# Editing a nanobody against a Natrialbaceae DUF7344 protein

The surface this nanobody covered on its target, a DUF7344 domain-containing protein from Natrialbaceae, consisted mainly of two helical stretches and their neighbouring loops, which carried several acidic side chains. Every structure and binding effect here was a computational prediction rather than a measurement.

Target sequence: MLLAISDPESLTAPSAEAADETSATFDLLANRRRRLVLRRLAESDAPVSVDDLVDHVVLAEDGSESRSVASVGDAVIGTRRRVRLSLHHVHLPKLAEANVVDVDSGSHAVSLGENGSGLLGRLTRIDE

Starting nanobody: EVQLVESGGGLVQAGGSLRLSCVASGITFGGYAMAWYRQPPGNERDWVATISGGFTDYADSVKGRFTVSRDNAKNTLYLQMNSLEPEDTATYYCWDFKHDIWGQGTLVTVSS

Modelled complex:
Amino acid sequence: MLLAISDPESLTAPSAEAADETSATFDLLANRRRRLVLRRLAESDAPVSVDDLVDHVVLAEDGSESRSVASVGDAVIGTRRRVRLSLHHVHLPKLAEANVVDVDSGSHAVSLGENGSGLLGRLTRIDE
Amino acid sequence: EVQLVESGGGLVQAGGSLRLSCVASGITFGGYAMAWYRQPPGNERDWVATISGGFTDYADSVKGRFTVSRDNAKNTLYLQMNSLEPEDTATYYCWDFKHDIWGQGTLVTVSS
């Protein structure tokens, strides 16, 4: 897993209201798993299942680390479980609370919400 | 093979309007995210607007003056720019989040 710079400290707000919005944006973009979720959603024409998001994150994190073939099976199962728990209990709720994503209650598919578009624009600038 | 081509830039007086187009070839637009960025002379590229599905959002500096839209039947992304100011002078680029490609840019110059 190759970590991008995880802290968008370069963003600065001149007013209290602008500062609050920029700080919330920094918090949402500070975590690599949230950035990976947003990028996967940005590429999609349709809502994305949580399982597909987990696979995307696991693949991106695995590509940054070397592993022996003998340990991959157990490590992958444990890593996938940890990623699923973090997305389900931490990252998706945080993104949904900010209206950045929408999680359908029935299908559990995830799509970008009304605030997702602006966050994506700032994300691309950071990763340039 | 895959290309984005921006057009519609030019010289305009402050207070005027322009509509930029970004036409895709080699791909078909869908609901995935696309965006406009701009690079003022001598400065870094700044985000302007994003469209994803039915949602749009804008940088604070252009909110209320600019409108992003797209016509998937024409494989074209648009940026309507109203009430232009000299600070809007920049080369404008479109960005495709799915294919990770930029257009070549179109220059907008706003004179006072």

Numbering runs sequentially along each chain and follows no antibody scheme. Every trial edited the parent, meaning the best design so far. Target residues are labelled as such, and all others belong to the binder.

## Trial 1: p.Gly31His, p.Tyr32His, p.Lys98Tyr

In CDR1, Gly31 and Tyr32 made backbone hydrogen bonds to target Asp45. Tyr32 also lay against target Glu43 and Ser44, while CDR3's Lys98 touched target Glu43 and salt-bridged to Asp45. For predicted binding, these edits were strongly detrimental. No reliable pose emerged, and no single edit could be blamed.

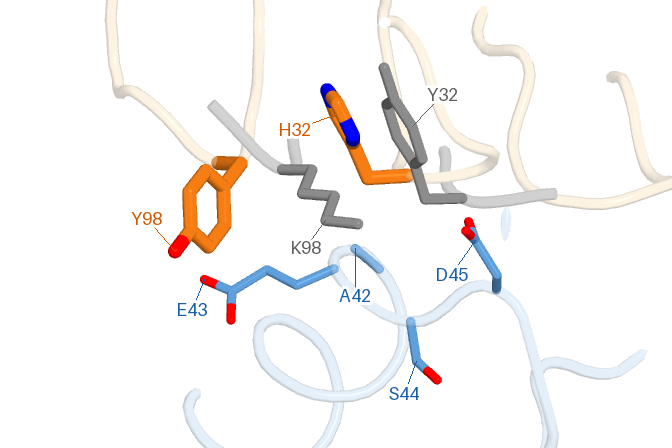
p.Tyr32His and p.Lys98Tyr near target Glu43, Ser44 and Asp45, with old side chains gray, new ones orange and target residues blue. These views use one predicted model apiece and draw its polar contacts as dashes; the text counts only contacts that most of the models share.

## Trial 2: p.Thr50Ile

Thr50, in CDR2, rested on target Ser117 and hydrogen-bonded to its backbone. This variant was predicted to be an impaired binder. Isoleucine touched target Ser117 and Leu120 but could not make that bond, and Asp57 lost its bond to target Gly118. The hydroxyl probably mattered more than extra hydrophobic contact.

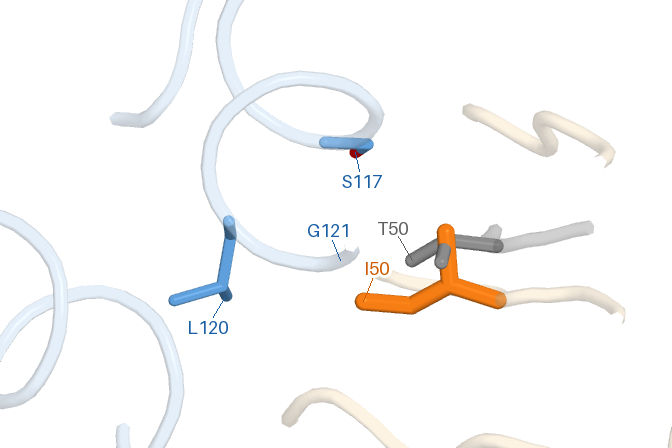
p.Thr50Ile beside target Ser117, Leu120 and Gly121.

## Trial 3: p.Gly31Ser, p.Ala33Pro, p.Phe97Thr

Gly31 bonded to target Asp45, Ala33 paired backbone to backbone with target Ala42, and CDR3's Phe97 covered target Ala42 and Leu120. The computed verdict was greatly reduced binding. The complex could not be placed confidently. Proline lacks a backbone NH and threonine offers little hydrophobic surface, so either might have contributed.

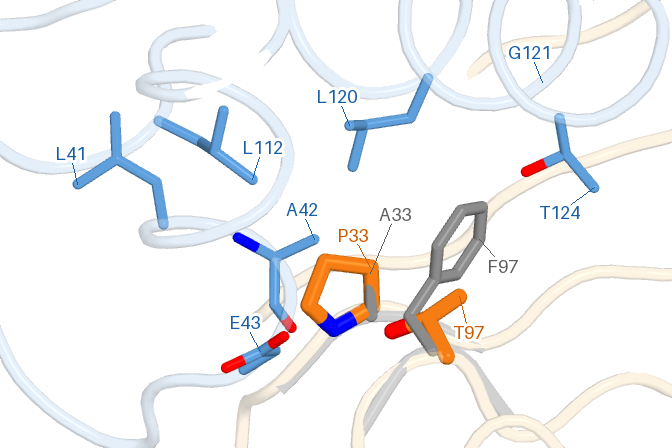
p.Phe97Thr and p.Ala33Pro, overlaid on the parent's pose, near target Ala42 and Leu120.

## Trial 4: p.Phe55Gln

CDR2's Phe55 lay across target Gly113 and Glu114. Relative to the parent, predicted affinity fell sharply. Glutamine only grazed that loop, and the Lys98 salt bridge to target Asp45 disappeared. It probably gave up the ring's packing without supplying a compensating interaction.

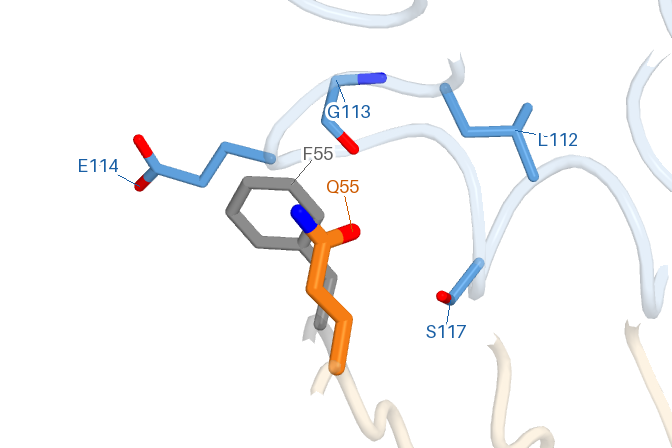
p.Phe55Gln beside target Leu112, Gly113, Glu114 and Ser117.

## Trial 5: p.Tyr32Ile, p.Phe55Gly, p.Phe97Leu

These three rings covered target Glu43 and Ser44, Gly113 and Glu114, and Ala42 and Leu120, respectively. As far as modelled binding went, replacing them was very harmful. No dependable pose remained, plausibly because packing was removed in three places at once.

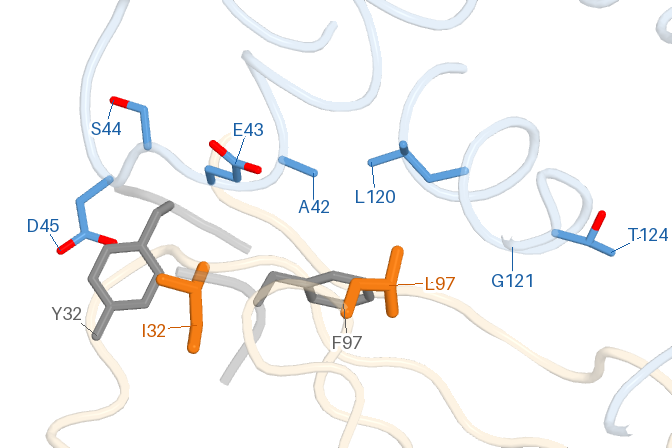
p.Phe97Leu and p.Tyr32Ile near target Ala42, Glu43, Ser44 and Leu120.

## Trial 6: p.Gly30Leu, p.Tyr32Phe, p.Thr50Val

CDR1's Gly30 brushed target Asp45, Tyr32 rested on target Glu43 and Ser44, and Thr50 bonded to target Ser117. The prediction for this variant was a severely impaired binder. Its position was uncertain. Valine removed the hydroxyl at position 50, as isoleucine had, but that effect was not isolated.

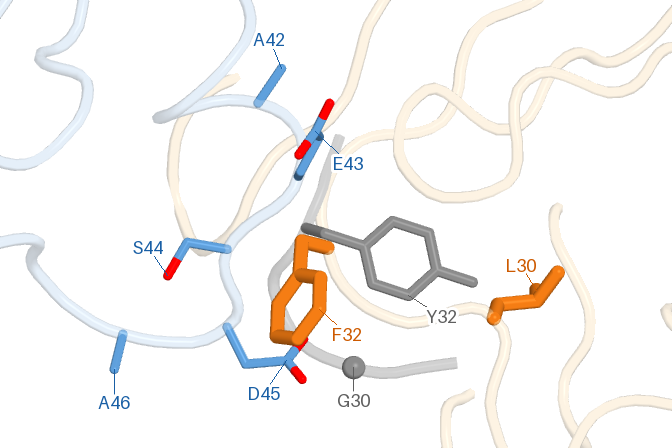
p.Tyr32Phe and p.Gly30Leu, superposed on the parent's pose, near target Glu43, Ser44 and Asp45.

## Trial 7: p.Gly31Leu, p.Phe55Tyr, p.Phe97Leu

Gly31 bonded to target Asp45, Phe55 covered target Gly113 and Glu114, and Phe97 covered target Ala42 and Leu120. The verdict was much weaker predicted binding. Without a trustworthy pose, the conservative tyrosine edit could not be judged apart from the two leucines.

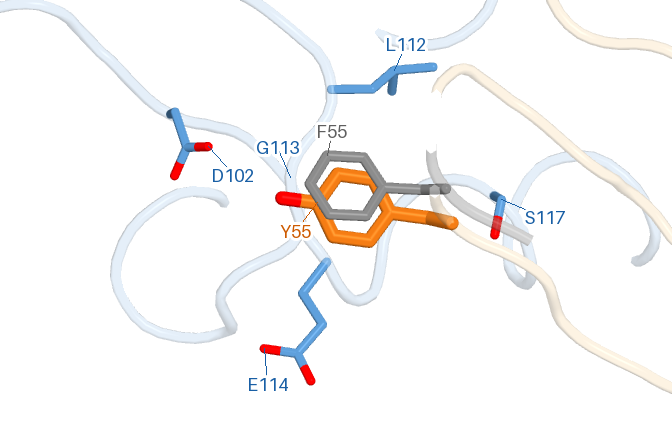
p.Phe55Tyr near target Asp102, Gly113 and Glu114.

## Trial 8: p.Gly30His, p.Gly31Asp, p.Tyr32His

All three original residues met target Asp45, Gly30 lightly and the others through backbone hydrogen bonds. Against the parent, expected affinity was far lower. No convincing arrangement was found. An aspartate beside this acidic stretch might have been repelled, although the histidines were also suspects.

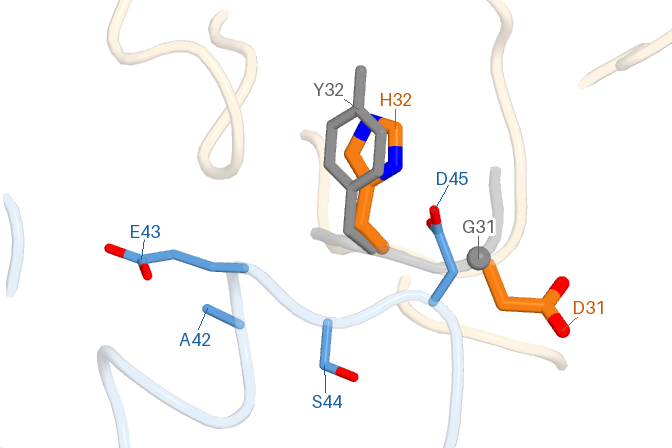
p.Tyr32His and p.Gly31Asp beside target Glu43, Ser44 and Asp45.

## Trial 9: p.Asp100Arg

Asp100, in CDR3, had no consistent target contact. For predicted binding, the edit was beneficial, and this variant became the parent. Arg100 sat near target Arg39, a like-charge pairing that did not explain the gain. A more positive binder may have suited the generally acidic target.

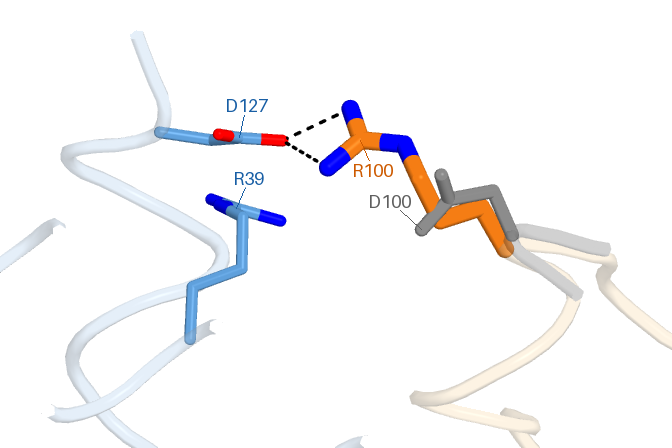
p.Asp100Arg with target Arg39 and Asp127.

## Trial 10: p.Tyr32His, p.Ser52His, p.Phe97Ile

Tyr32 lay on target Glu43 and Ser44, CDR2's Ser52 skimmed target Leu112 and Ser117, and Phe97 covered target Ala42 and Leu120. This variant was modelled as a far poorer binder. It had no reliable pose, like the earlier combinations that replaced Tyr32 or Phe97.

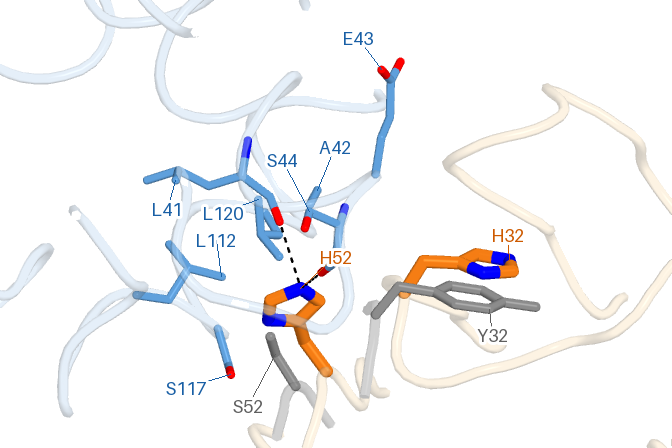
p.Tyr32His and p.Ser52His near target Glu43, Ser44, Leu112 and Ser117.

## Trial 11: p.Ala33Ile

Ala33 sat against target Ala42, their backbones hydrogen-bonded. The computed verdict was drastically reduced binding. This edit alone left the docking uncertain. Such a close backbone approach probably left no room for a branched side chain.

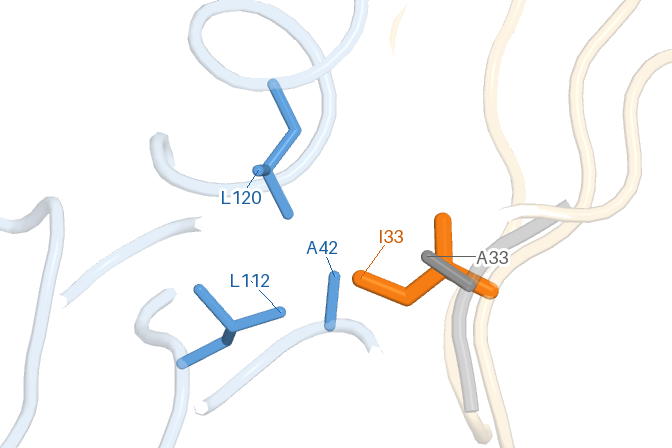
p.Ala33Ile beside target Ala42, Leu112 and Leu120.

## Trial 12: p.Thr50Ser

Thr50 touched target Ser117 and bonded to its backbone. Predicted affinity was neither clearly raised nor lowered, so the parent stayed. Serine kept both interactions, although Phe55 and Asp57 each lost a contact with target Ser117. Set beside isoleucine, this suggested that the hydroxyl mattered and the methyl group was dispensable.

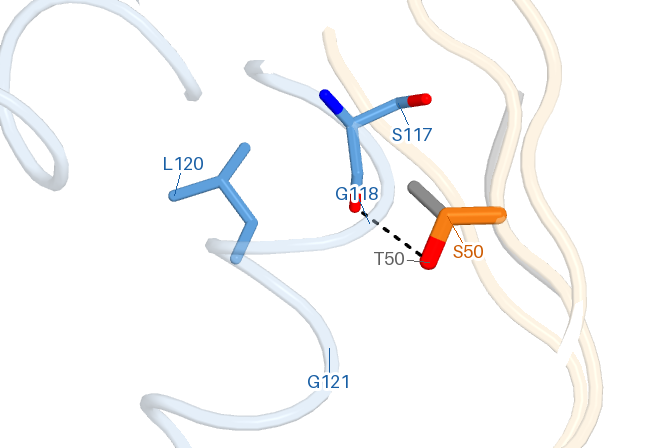
p.Thr50Ser beside target Ser117, Gly118 and Leu120.

## Trial 13: p.Ser52Arg

Ser52 made only glancing contact with target Leu112 and Ser117. In terms of modelled binding, the edit was highly detrimental. Arginine bonded to the backbones of target Leu41 and Ser44 and leaned on Leu112, but Phe55 lost its packing on target Gly113 and its backbone bond to Ser117. The added bulk apparently disturbed CDR2's fit.

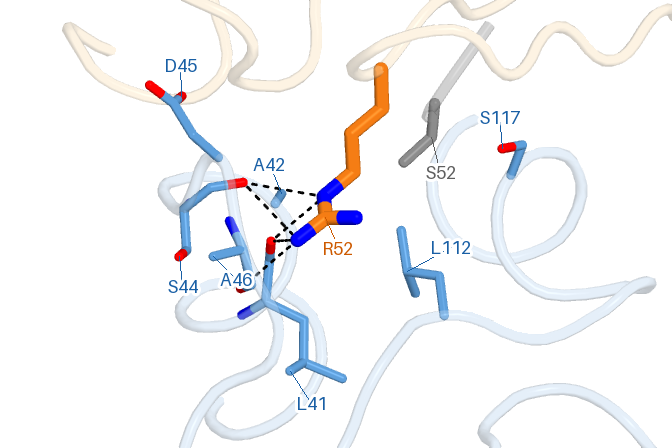
p.Ser52Arg among target Leu41, Ser44, Leu112 and Ser117.

## Trial 14: p.Gly30Ser

Gly30 only brushed target Asp45. The variant was predicted to be a roughly equivalent binder and was not kept. Serine made no steady contact. Bonding to target Asp45 rearranged, with Gly53 and Arg70 joining in, for no evident net benefit.

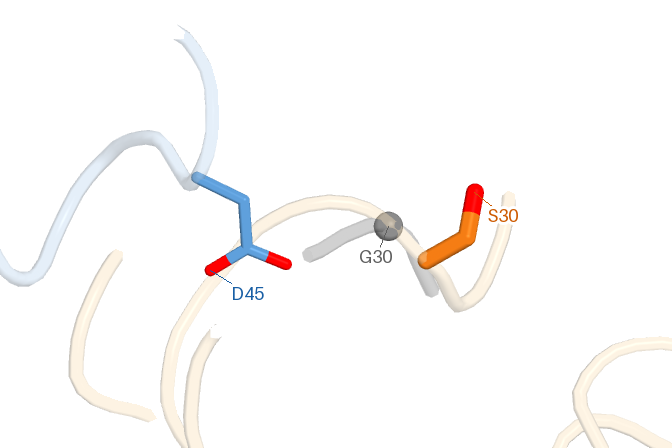
p.Gly30Ser near target Asp45.

## Trial 15: p.Gly31Asn, p.Phe55Arg, p.Asp57Asn

Gly31 bonded to target Asp45, Phe55 covered target Gly113 and Glu114 with a backbone bond to Ser117, and CDR2's Asp57 rested on target Ser117 and Gly118. The verdict was improved predicted binding, and all three edits joined Arg100 in the new parent.

Asn31 kept its backbone bond, packed against target Asp45 and added a bond to that residue's backbone. Arg55 stayed on target Gly113 and salt-bridged to Asp102 and Glu114, which neutral glutamine could not have done. Asn57 retained its packing and bonded to the backbone of target Glu114. Better charge matching was a plausible reason, but no edit could be credited individually.

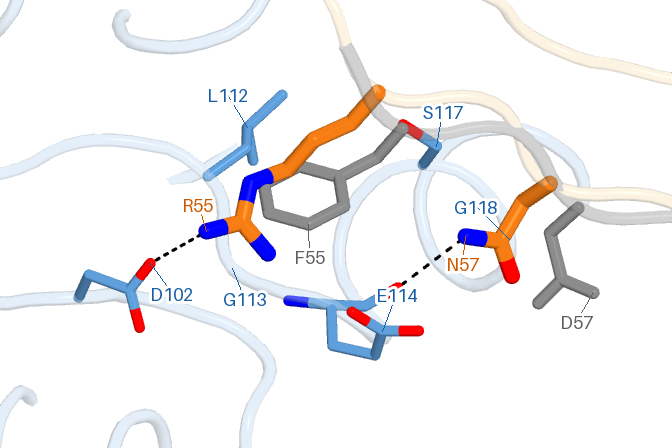
p.Phe55Arg and p.Asp57Asn with target Asp102, Glu114, Ser117 and Gly118.

## Trial 16: p.Asn31Gln

Asn31 packed on target Asp45 and bonded to it through both backbone and side chain. Compared with the parent, expected affinity was about the same, so asparagine stayed. Glutamine kept the packing and backbone bond but lost the side-chain bond, which therefore seemed to contribute little.

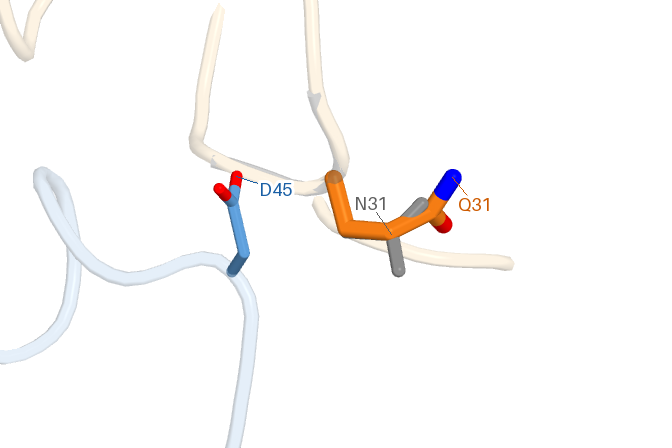
p.Asn31Gln beside target Asp45.

## Trial 17: p.Phe97Arg

Phe97 covered target Ala42 and Leu120. For computed binding, this edit was severely detrimental. No credible pose survived. A charged group probably suited this nonpolar patch poorly, and earlier failures with threonine, leucine and isoleucine, though never isolated, were consistent with a need for the ring.

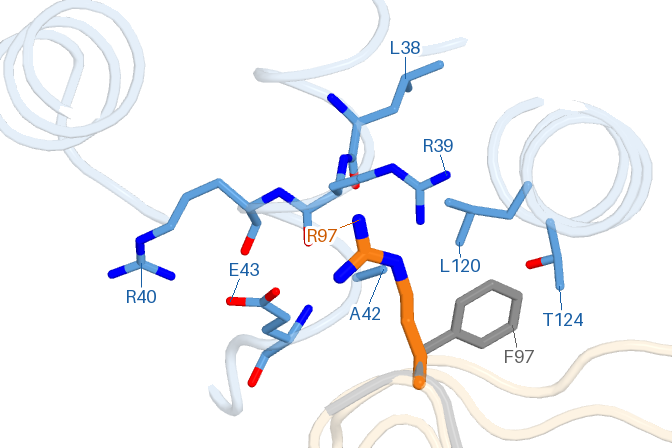
p.Phe97Arg, placed on the parent's pose, near target Arg39, Ala42 and Leu120.

## Trial 18: p.Asn57Leu

Asn57 bonded to the backbone of target Glu114 and rested on Ser117 and Gly118. The prediction for this variant was a greatly impaired binder. Leucine touched target Asn115, Ser117 and Gly118 but lost the hydrogen bond. This stretch of polar backbone appeared to prefer a polar partner.

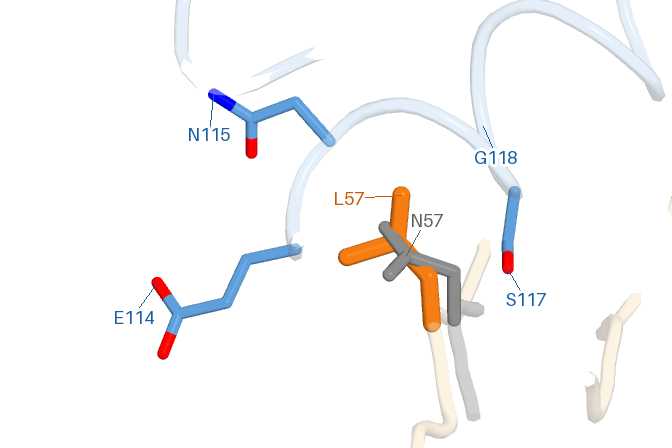
p.Asn57Leu beside target Glu114, Asn115, Ser117 and Gly118.

## The best design and what the target wanted

The best design came from trial 15 and carried p.Gly31Asn, p.Phe55Arg, p.Asp57Asn and p.Asp100Arg. Its predicted binding was far better than the starting nanobody's, although the modelled interface was only moderately confident.

Final nanobody: EVQLVESGGGLVQAGGSLRLSCVASGITFGNYAMAWYRQPPGNERDWVATISGGRTNYADSVKGRFTVSRDNAKNTLYLQMNSLEPEDTATYYCWDFKHRIWGQGTLVTVSS

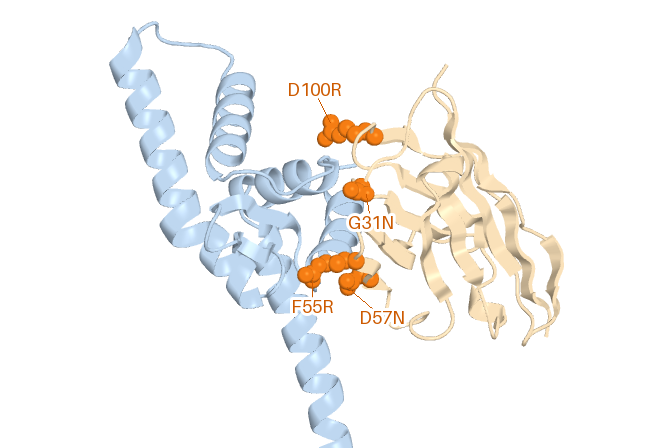
The whole final complex, with the target pale blue, the binder pale orange and side chains that differ from the start as orange spheres.

The predictions favored a small Ala33 against target Ala42, an aromatic Phe97 over target Ala42 and Leu120, and a small hydroxyl side chain at position 50 for target Ser117. Around target Asp102 and Glu114, they favored Arg55 together with polar Asn57. Either amide served at position 31, and arginine was preferred to aspartate at 100 for reasons that remained unclear.

Tyr32 looked worth keeping, though it was never edited alone. Tyr37, Trp47, Trp95 and Trp102 lined the target helix from Gly118 to Thr124, and Glu44 and Asp46 paired with target Arg125, but none was tested. The predictions argued against bulk at 33 or 52, glutamine at 55, a positive charge at 97, and hydrophobic replacements for the hydrogen-bonding side chains at 50 and 57.